# Fitting a nanobody to a Gordonia TY-Chap domain

A phenylalanine sits in a loop near the end of the target chain, offering a broad aromatic ring for a binder to settle against. It belongs to a TY-Chap N-terminal domain-containing protein from Gordonia, at a site that mixes hydrophobic side chains with charged ones.

Target sequence: MTTEAYDDDFDGYDDQIAESWREFTADLAARLGDLRFGSFEFIDLAHPVGNREQLLIAFRANRAGRVRATVPKRALVGTRQPDWSQTQRTFEALDWRYLSRKDEYIREFGRRQLYQAAVQSITLLRGQWGVTHPSFLTLTDPISTVHPFSLTG

Starting nanobody (VHH): QVQLQESGGGLVQAGGSLKLSCTASGLTEDIFSMGWFRQIARKKREFVASISLIRGSTNYLDSVKGRFIISRDDAKNTLYLQMNSLKPEDTAVYYCAASDGILPITDEDQVDYWGQGTQVTVSS

Predicted complex (target, then binder):
Amino acid sequence: MTTEAYDDDFDGYDDQIAESWREFTADLAARLGDLRFGSFEFIDLAHPVGNREQLLIAFRANRAGRVRATVPKRALVGTRQPDWSQTQRTFEALDWRYLSRKDEYIREFGRRQLYQAAVQSITLLRGQWGVTHPSFLTLTDPISTVHPFSLTG
Amino acid sequence: QVQLQESGGGLVQAGGSLKLSCTASGLTEDIFSMGWFRQIARKKREFVASISLIRGSTNYLDSVKGRFIISRDDAKNTLYLQMNSLKPEDTAVYYCAASDGILPITDEDQVDYWGQGTQVTVSS
């Protein structure tokens, strides 16, 4: 096999990759369905290199029962700055908003949209970050005390 | 309204240590990141250190790395800054800061709530 061309056996490799992404999507959707108010689910790079931000996408259920997905802008910087105009268009096409003060892209999903949230996450992971296989990612529940400073007035 | 109250400032000789505290109260809103800024008269507030309350990750101003340690006591809703090996150039008013951002604060524009400040003076 040459690096310039793939033979017919590569279709089997592509099918395995596609199945792996389908399994990851279903797992993510299920985790988002179990997400309680005050808890987070994170998609991290399994093995970040250099000063690259490990966190890629965060999810949190809000008080209204919707899930907010958040991508910090810093997470989009690898070894080089991305094309920010194209990045903005990508997120806008998926109905995400940019919060300039926090430097974050966000979108909220209702309880009936959690599979959509997972699909959009994979779209971003594959397209925006160029993640080729789910094994480069980790799904984590962080410290369960999400509100250690949850203050009552 | 969120309120942040600092304490622990004072006068110390160069090479000495101080531990700043910031107690958070009066909140009905989420806080996911906290940190410290400092200000020398009439200059912009300078980032010093921050921590994510949800991931535990931290960020430090390069000139304080290895000397300052940010930490927290969740039972008391209190953030700390342990300042060791203090230098005269660390003299400033230190402000506690809080935000609902996912990553640790690194810029004053990201801050939602400020404390009143506590003076740290390091003599030669």
């Amino acid at each position: 096999m040459t690096t310039e061309a793939y033979d017919d056996d590569f279709d089997g490799y592509d099918d395995q990759i596609a199945e792996s992404w389908r399994e990851f999507t279903a797992d993510l959707a299920a985790r988002l369905g179990d997400l309680r108010f005050g808890s987070f689910e994170f998609i991290d790079l399994a093995h970040p290199v250099g000063n690259r931000e490990q966190l890629l996408i965060a999810f949190r259920a809000n008080r209204a029962g919707r899930v907010r997905a958040t991508v910090p802008k810093r997470a989009l910087v690898g070894t080089r700055q991305p094309d920010w105009s194209q990045t903005q268009r990508t997120f806008e096409a998926l109905d995400w908003r940019y919060l300039s003060r926090k430097d974050e892209y966000i979108r909220e999903f209702g309880r009936r949209q959690l599979y959509q949230a997972a699909v959009q996450s994979i779209t971003l992971l594959r397209g925006q970050w160029g993640v080729t296989h789910p094994s480069f990612l980790t799904l984590t529940d962080p410290i369960s005390t999400v509100h250690p400073f949850s203050l009552t007035g | 309204q969120v309120q942040l109250q600092e304490s622990g400032g004072g006068l110390v000789q160069a090479g000495g240590s101080l531990k700043l505290s910031c107690t958070a109260s009066g909140l009905t809103e989420d806080i996911f990141s906290m940190g410290w800024f400092r200000q020398i008269a009439r200059k912009k507030r300078e980032f010093v250190a921050s921590i994510s309350l949800i991931r535990g990750s931290t960020n430090y101003l390069d000139s304080v790395k290895g000397r300052f340690i940010i930490s927290r006591d969740d039972a008391k809703n209190t953030l700390y800054l342990q300042m060791n090996s203090l230098k005269p150039e660390d003299t400033a008013v230190y402000y506690c800061a809080a935000s609902d951002g996912i990553l640790p604060i690194t810029d004053e524009d990201q801050v939602d709530y400020w404390g009143q400040g506590t003076q740290v003076t390091v003599s030669s």

Every structure and binding effect described here was computed, and none was measured. In each round, a script made changes to the template, meaning the best design so far. Residues are numbered sequentially along each chain, without an antibody numbering scheme.

## Round 1

Leu27→Met in CDR1 and Leu103→Lys in CDR3 gave a predicted loss. Binder Leu103 had rested against target Glu53, Leu55, Pro72 and Arg74. In a shifted pose, lysine formed a salt bridge with Glu53 but kept only Pro72 of the others, while the methionine found no steady partner. The new charge pair may not have repaid the lost packing.

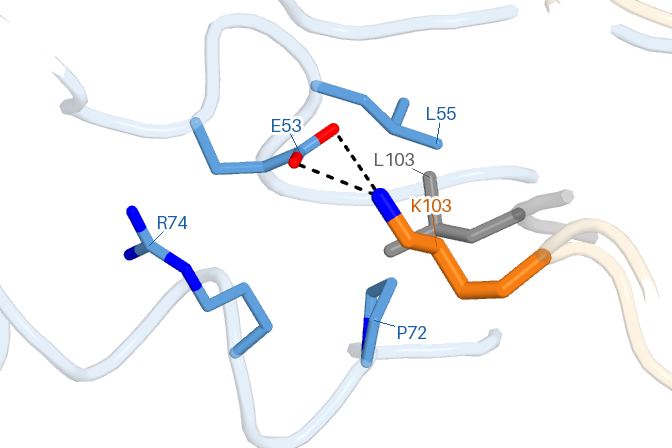
Leu103→Lys beside target Glu53, Leu55, Pro72 and Arg74, with the old side chain gray, the new one orange and target residues blue. Each close-up shows one of several predicted models, with close polar atoms joined by dashes; the discussion ignores those that don't recur across predictions.

## Round 2

Together, Asp30→Val, Ser99→Thr and Asp112→Ser were predicted to be damaging. Binder position 30 traded its salt bridge with target Arg60 for packing against Phe40 and Leu151. In CDR3, position 112 lost its bridges to target Arg101 and Lys102, and Thr99 made no lasting contact. Removing acids that faced basic residues was the likely cost.

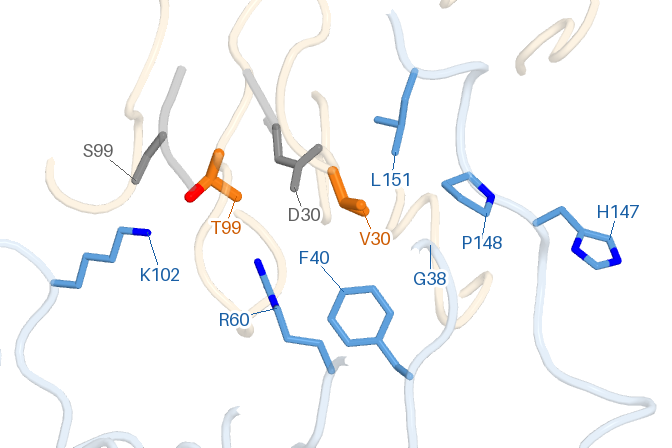
Asp30→Val and Ser99→Thr, with target Phe40, Arg60, Lys102 and Leu151.

## Round 3

Ile102→Tyr, alone in CDR3, produced a predicted gain and became the template. Isoleucine had touched Phe40, Ala58 and Thr70 on the target's strands, and the larger ring also reached Phe42 and Leu55. Covering more hydrophobic surface plausibly helped. The pose moved too, adding a backbone hydrogen bond between binder Ile31 and target Phe149 while CDR3 lost bonds to target Arg101 and Glu104.

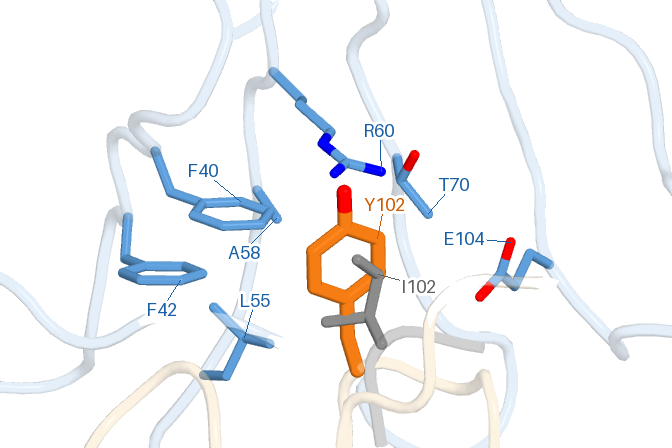
Ile102→Tyr among target Phe40, Phe42, Leu55, Ala58 and Thr70.

## Round 4

Pairing Tyr102→Lys with Leu103→Tyr brought a large predicted loss. The lysine formed a salt bridge with target Glu104 but let go of Phe42, Leu55 and Ala58. Binder Tyr103 kept leucine's partners and added a hydrogen bond to the backbone of target Leu55. A charge on a mostly nonpolar patch may have been costly, though neither change was tested alone.

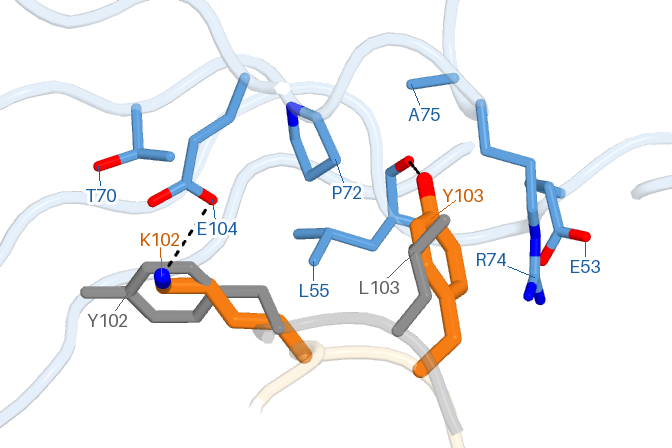
Tyr102→Lys and Leu103→Tyr, with target Leu55, Thr70, Pro72 and Glu104.

## Round 5

Tyr102→Glu with Tyr113→Phe was predicted to be severely damaging. As the pose shifted, glutamate touched target Phe40 and hydrogen-bonded to Thr70, leaving the rest of the ring's footprint behind. Binder position 113 had only grazed the target, so the charge and lost packing at 102 seem the likelier cause.

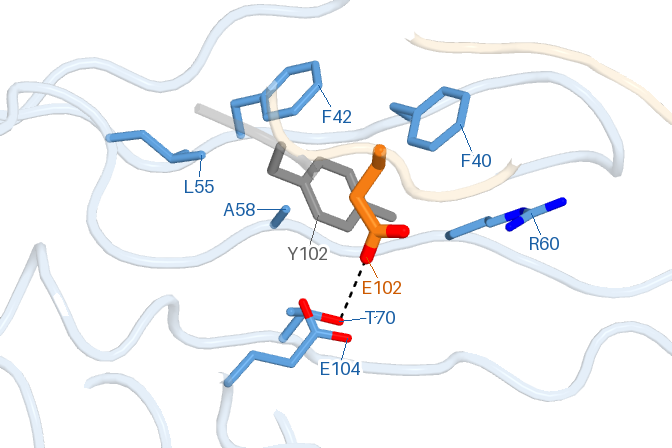
Tyr102→Glu near target Phe40, Phe42, Ala58 and Thr70.

## Round 6

The CDR1 changes Leu27→Ile and Asp30→Thr led to a predicted loss. Isoleucine stayed against target Phe149 and Leu151, and its backbone bonded to Thr152. Threonine still touched target Pro148 but lacked aspartate's salt bridge to Arg60 and hydrogen bond to Ser150. Those polar links may have mattered more than the bridges gained elsewhere to target Lys102.

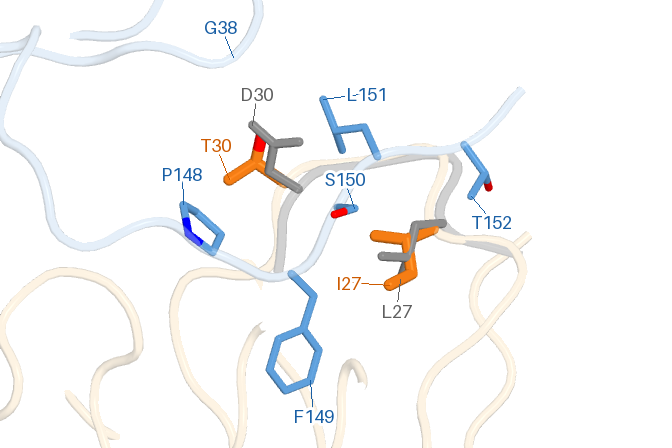
Leu27→Ile and Asp30→Thr along target Pro148 to Thr152, with the old binder laid onto the new pose.

## Round 7

Asp30→Trp and Gly101→Tyr were predicted to be tolerated, and the template stayed as it was. Tryptophan gave up the bridge to target Arg60 but spread over Gly38, Phe40 and Thr145 to His147. The new tyrosine met target Pro72 and Lys102. In the altered pose, binder Asp100 took over the Arg60 bridge, which may have helped balance the exchange.

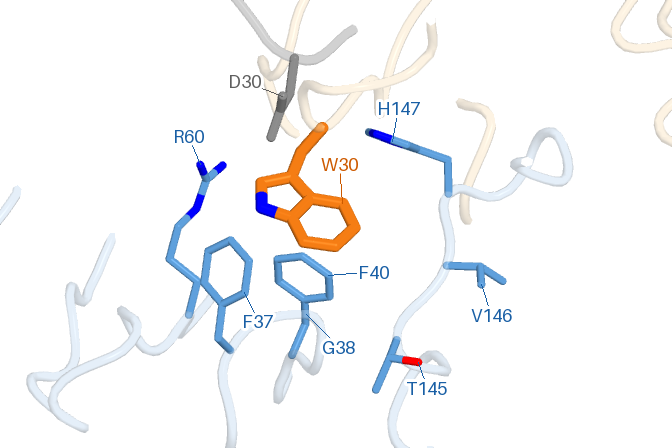
Asp30→Trp with target Gly38, Phe40, Arg60 and His147.

## Round 8

A predicted loss followed Ile54→Met in CDR2. Methionine retained target Phe40, Phe42 and Pro148 and added His147. Elsewhere, binder Phe32 left target Arg60, and binder Asp107 lost its bridge to target Arg74. The local contacts do not explain the result, although a compact, branched side chain may suit these rings better than a flexible one.

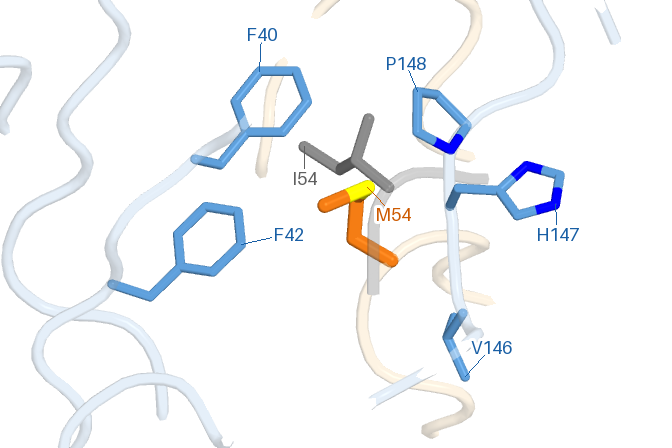
Ile54→Met against target Phe40, Phe42, His147 and Pro148.

## Round 9

Leu103→Ile was predicted to be neutral and was not carried forward. Isoleucine lay against the same target residues, Glu53, Leu55, Pro72 and Arg74, suggesting that this spot accepts either branching pattern in a hydrophobic side chain of this size.

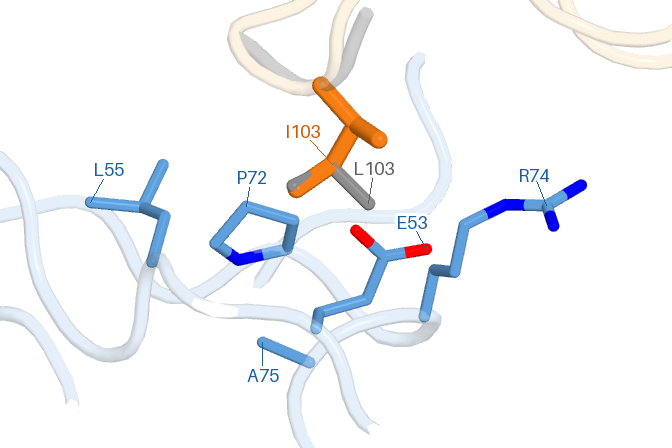
Leu103→Ile beside target Glu53, Leu55, Pro72 and Arg74.

## Round 10

Gly101→Val and Asp109→Ser were predicted to be advantageous, and both entered the template. Where glycine had hardly reached the target, valine leaned on its Lys102 and Glu104, whose carbon stems offer packing surface despite their charged tips. Binder position 109, previously unengaged, hydrogen-bonded with target Arg101, and binder Asp100 gained a bridge to target Arg60. Either CDR3 change, or both, could account for the gain.

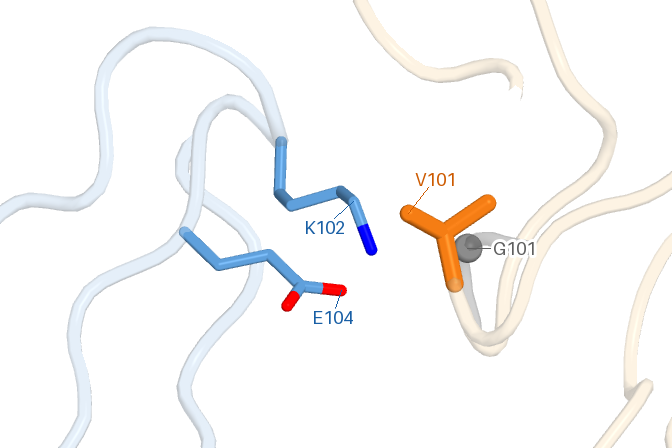
Gly101→Val next to target Lys102 and Glu104.

## Round 11

Val101→Thr plus Leu103→Gly caused a large predicted loss. Threonine held on to target Lys102 but not Glu104. Glycine, having no side chain, vacated the patch around target Leu55 and Pro72. That gap probably weighed heavily, although binder Asp100 also lost its bridge to target Arg60.

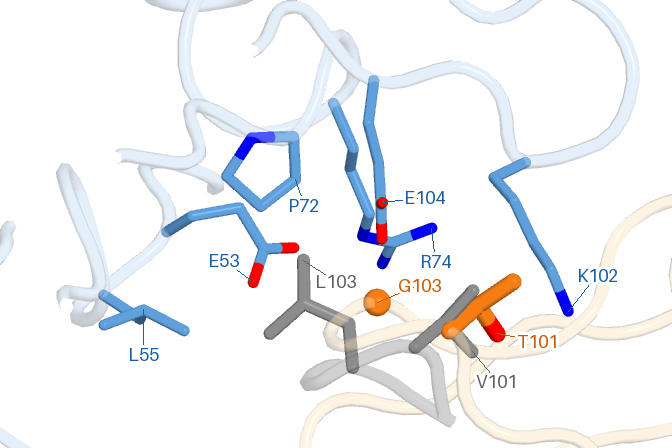
Leu103→Gly and Val101→Thr, with target Leu55, Pro72, Lys102 and Glu104.

## Round 12

The combination of Leu27→Gln and Asp100→Tyr was predicted to be highly damaging. Glutamine abandoned leucine's contacts with target Phe149 and Leu151. Binder Asp100 had bridged target Arg60 and Lys102, whereas the uncharged tyrosine merely brushed Lys102. Hydrophobic packing and charge pairing vanished together, so their costs cannot be separated.

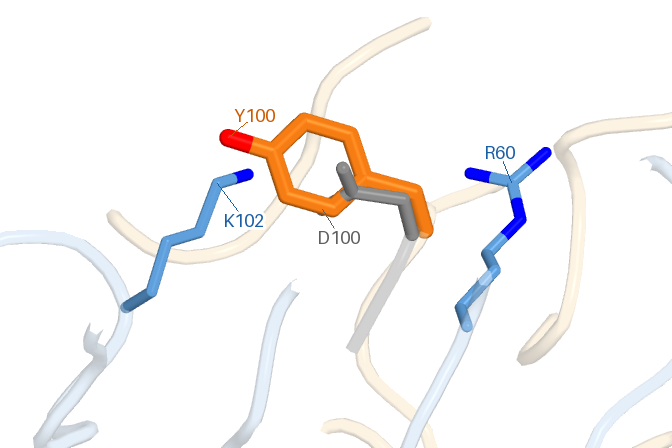
Asp100→Tyr with target Arg60 and Lys102.

## Round 13

With Ile31→Asn and Gln110→Trp, the result was a predicted loss. Asparagine engaged a previously idle CDR1 position, bonding to the target backbone at Gly38 and Ser150. Tryptophan still touched target Lys102 but lost the hydrogen bonds to the backbone there and at Arg101. Binder Phe32 also left target Phe40 and Arg60, so the new contacts may have displaced more useful ones.

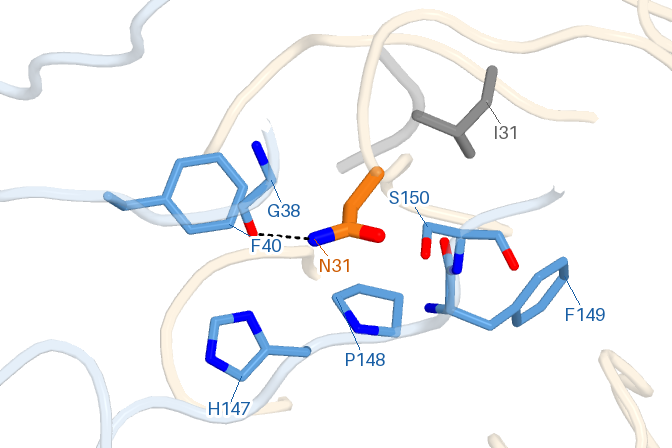
Ile31→Asn near target Gly38, Phe40, Pro148 and Ser150, with the old binder laid onto the new pose.

## Round 14

Ile54→Val was predicted to be tolerated, without replacing the template. Valine preserved the packing against target Phe40 and Phe42 and also touched Pro148. Set beside the methionine result, this hints at a preference for short side chains that branch close to the backbone.

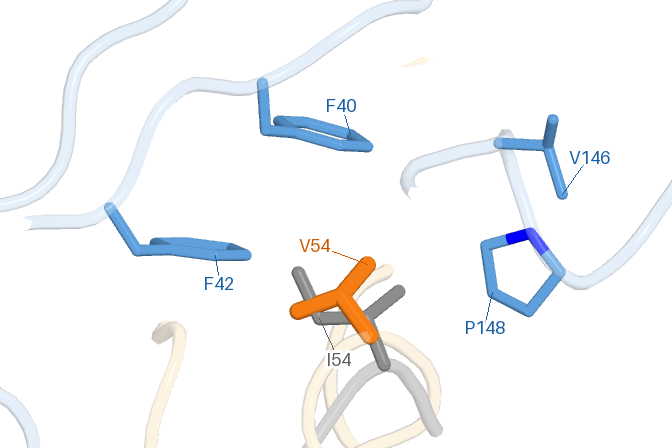
Ile54→Val against target Phe40, Phe42 and Pro148.

## Round 15

A large predicted loss came with Arg55→Gly and Leu103→Tyr. Glycine erased CDR2's salt bridge to target Asp44 and its contact with Leu55. The tyrosine kept target Pro72 and Arg74 but lost Glu53 and Leu55. Both changes thus withdrew from the same target leucine, which may have compounded the harm.

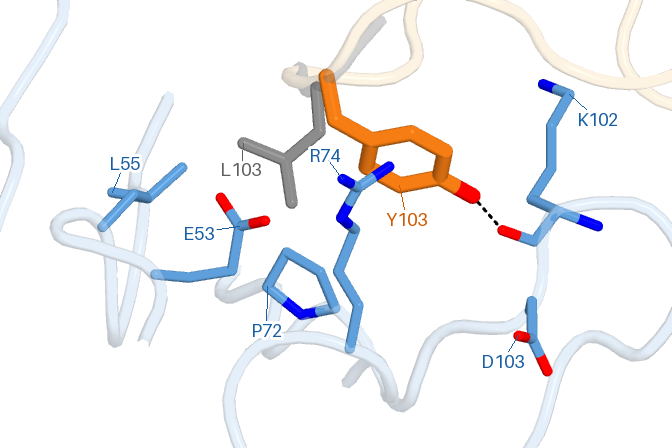
Leu103→Tyr with target Glu53, Leu55, Pro72 and Arg74.

## Round 16

Leu103→Asn and Ser109→Tyr were predicted to be strongly damaging. The variant could not be placed reliably on the target, so its contacts are unknown. Putting a polar amide where leucine had packed, or a bulky ring where serine had bonded to target Arg101, could have contributed.

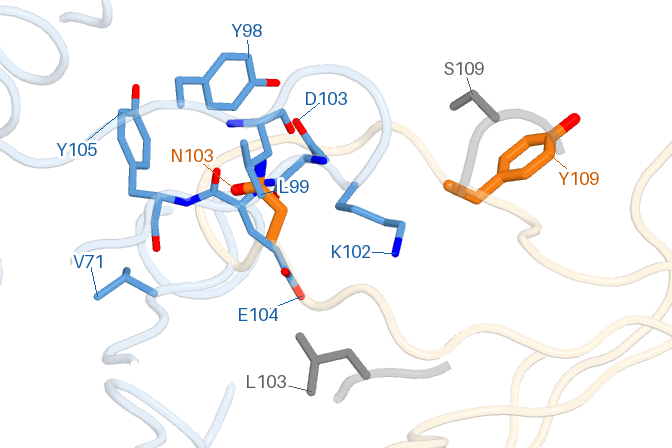
Leu103→Asn and Ser109→Tyr near target Tyr98, Lys102 and Glu104, with the variant laid onto the earlier design's pose.

## Round 17

Gly26→Asp with Ser99→Ala left predicted binding about level, and the template was unchanged. Both positions lay at the fringe, which probably explains the indifference. Binder position 26 lost a faint contact with target Leu151, and alanine, like serine, only skimmed target Lys102.

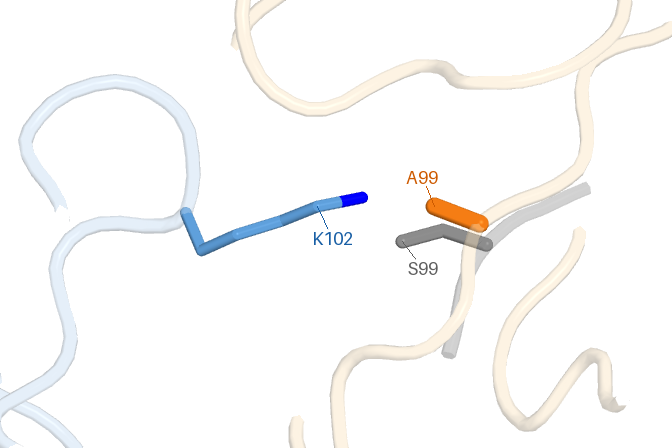
Ser99→Ala beside target Lys102.

## Round 18

Arg55→Tyr, Ser99→Ala and Tyr102→Val yielded a predicted gain, and all were kept. Binder Tyr55 replaced the salt bridge to target Asp44 with a hydrogen bond, lay against Phe42 and Leu55, and bonded to the latter's backbone. The smaller binder Val102 retained target Ala58 and Thr70 while its backbone bonded to Glu104. The alanine remained peripheral.

CDR2's new ring apparently took over surface that CDR3's ring had covered, though no single change can be credited.

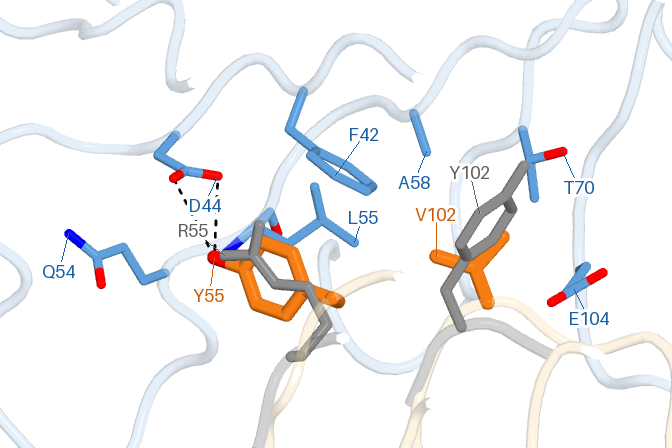
Tyr102→Val and Arg55→Tyr, with target Phe42, Asp44, Leu55, Ala58 and Thr70.

## What this target wants

The round 18 design was the best overall, a large predicted gain over the start with a confidently modelled interface. Its net changes were Arg55→Tyr, Ser99→Ala, Gly101→Val, Ile102→Val and Asp109→Ser.

Final sequence: QVQLQESGGGLVQAGGSLKLSCTASGLTEDIFSMGWFRQIARKKREFVASISLIYGSTNYLDSVKGRFIISRDDAKNTLYLQMNSLKPEDTAVYYCAAADVVLPITDESQVDYWGQGTQVTVSS

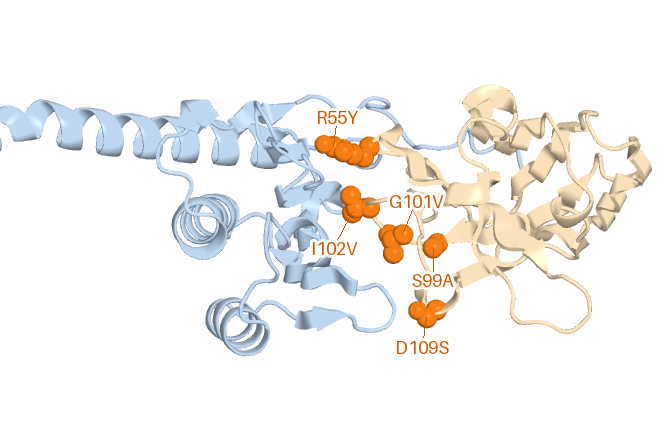
The final complex, with the target pale blue, the binder pale orange and side chains that differ from the start as orange spheres.

The predictions favor a hydrophobic center. On the binder, that means leucine or isoleucine at 103 against target Leu55 and Pro72, and isoleucine or valine at 54 against target Phe40 and Phe42. They also favor a tyrosine over target Phe42 and Leu55, supplied from binder position 102 or, with valine there, from 55.

Around that center, the best model kept binder Asp100 and Asp112 opposite target Arg60, Arg101 and Lys102. Binder Val101 added packing, positions 109 to 111 hydrogen-bonded to the target's basic loop, and binder Ala24, Met34 and Leu53 gathered around target Phe149.

The predictions argue against methionine at binder position 54. On the less certain evidence of combined changes, they also disfavor a charge at 102, glycine at 55, removing the acids at 100 or 112, and glycine, tyrosine, asparagine or lysine at 103. A new salt bridge or hydrogen bond is best judged against the packing it displaces.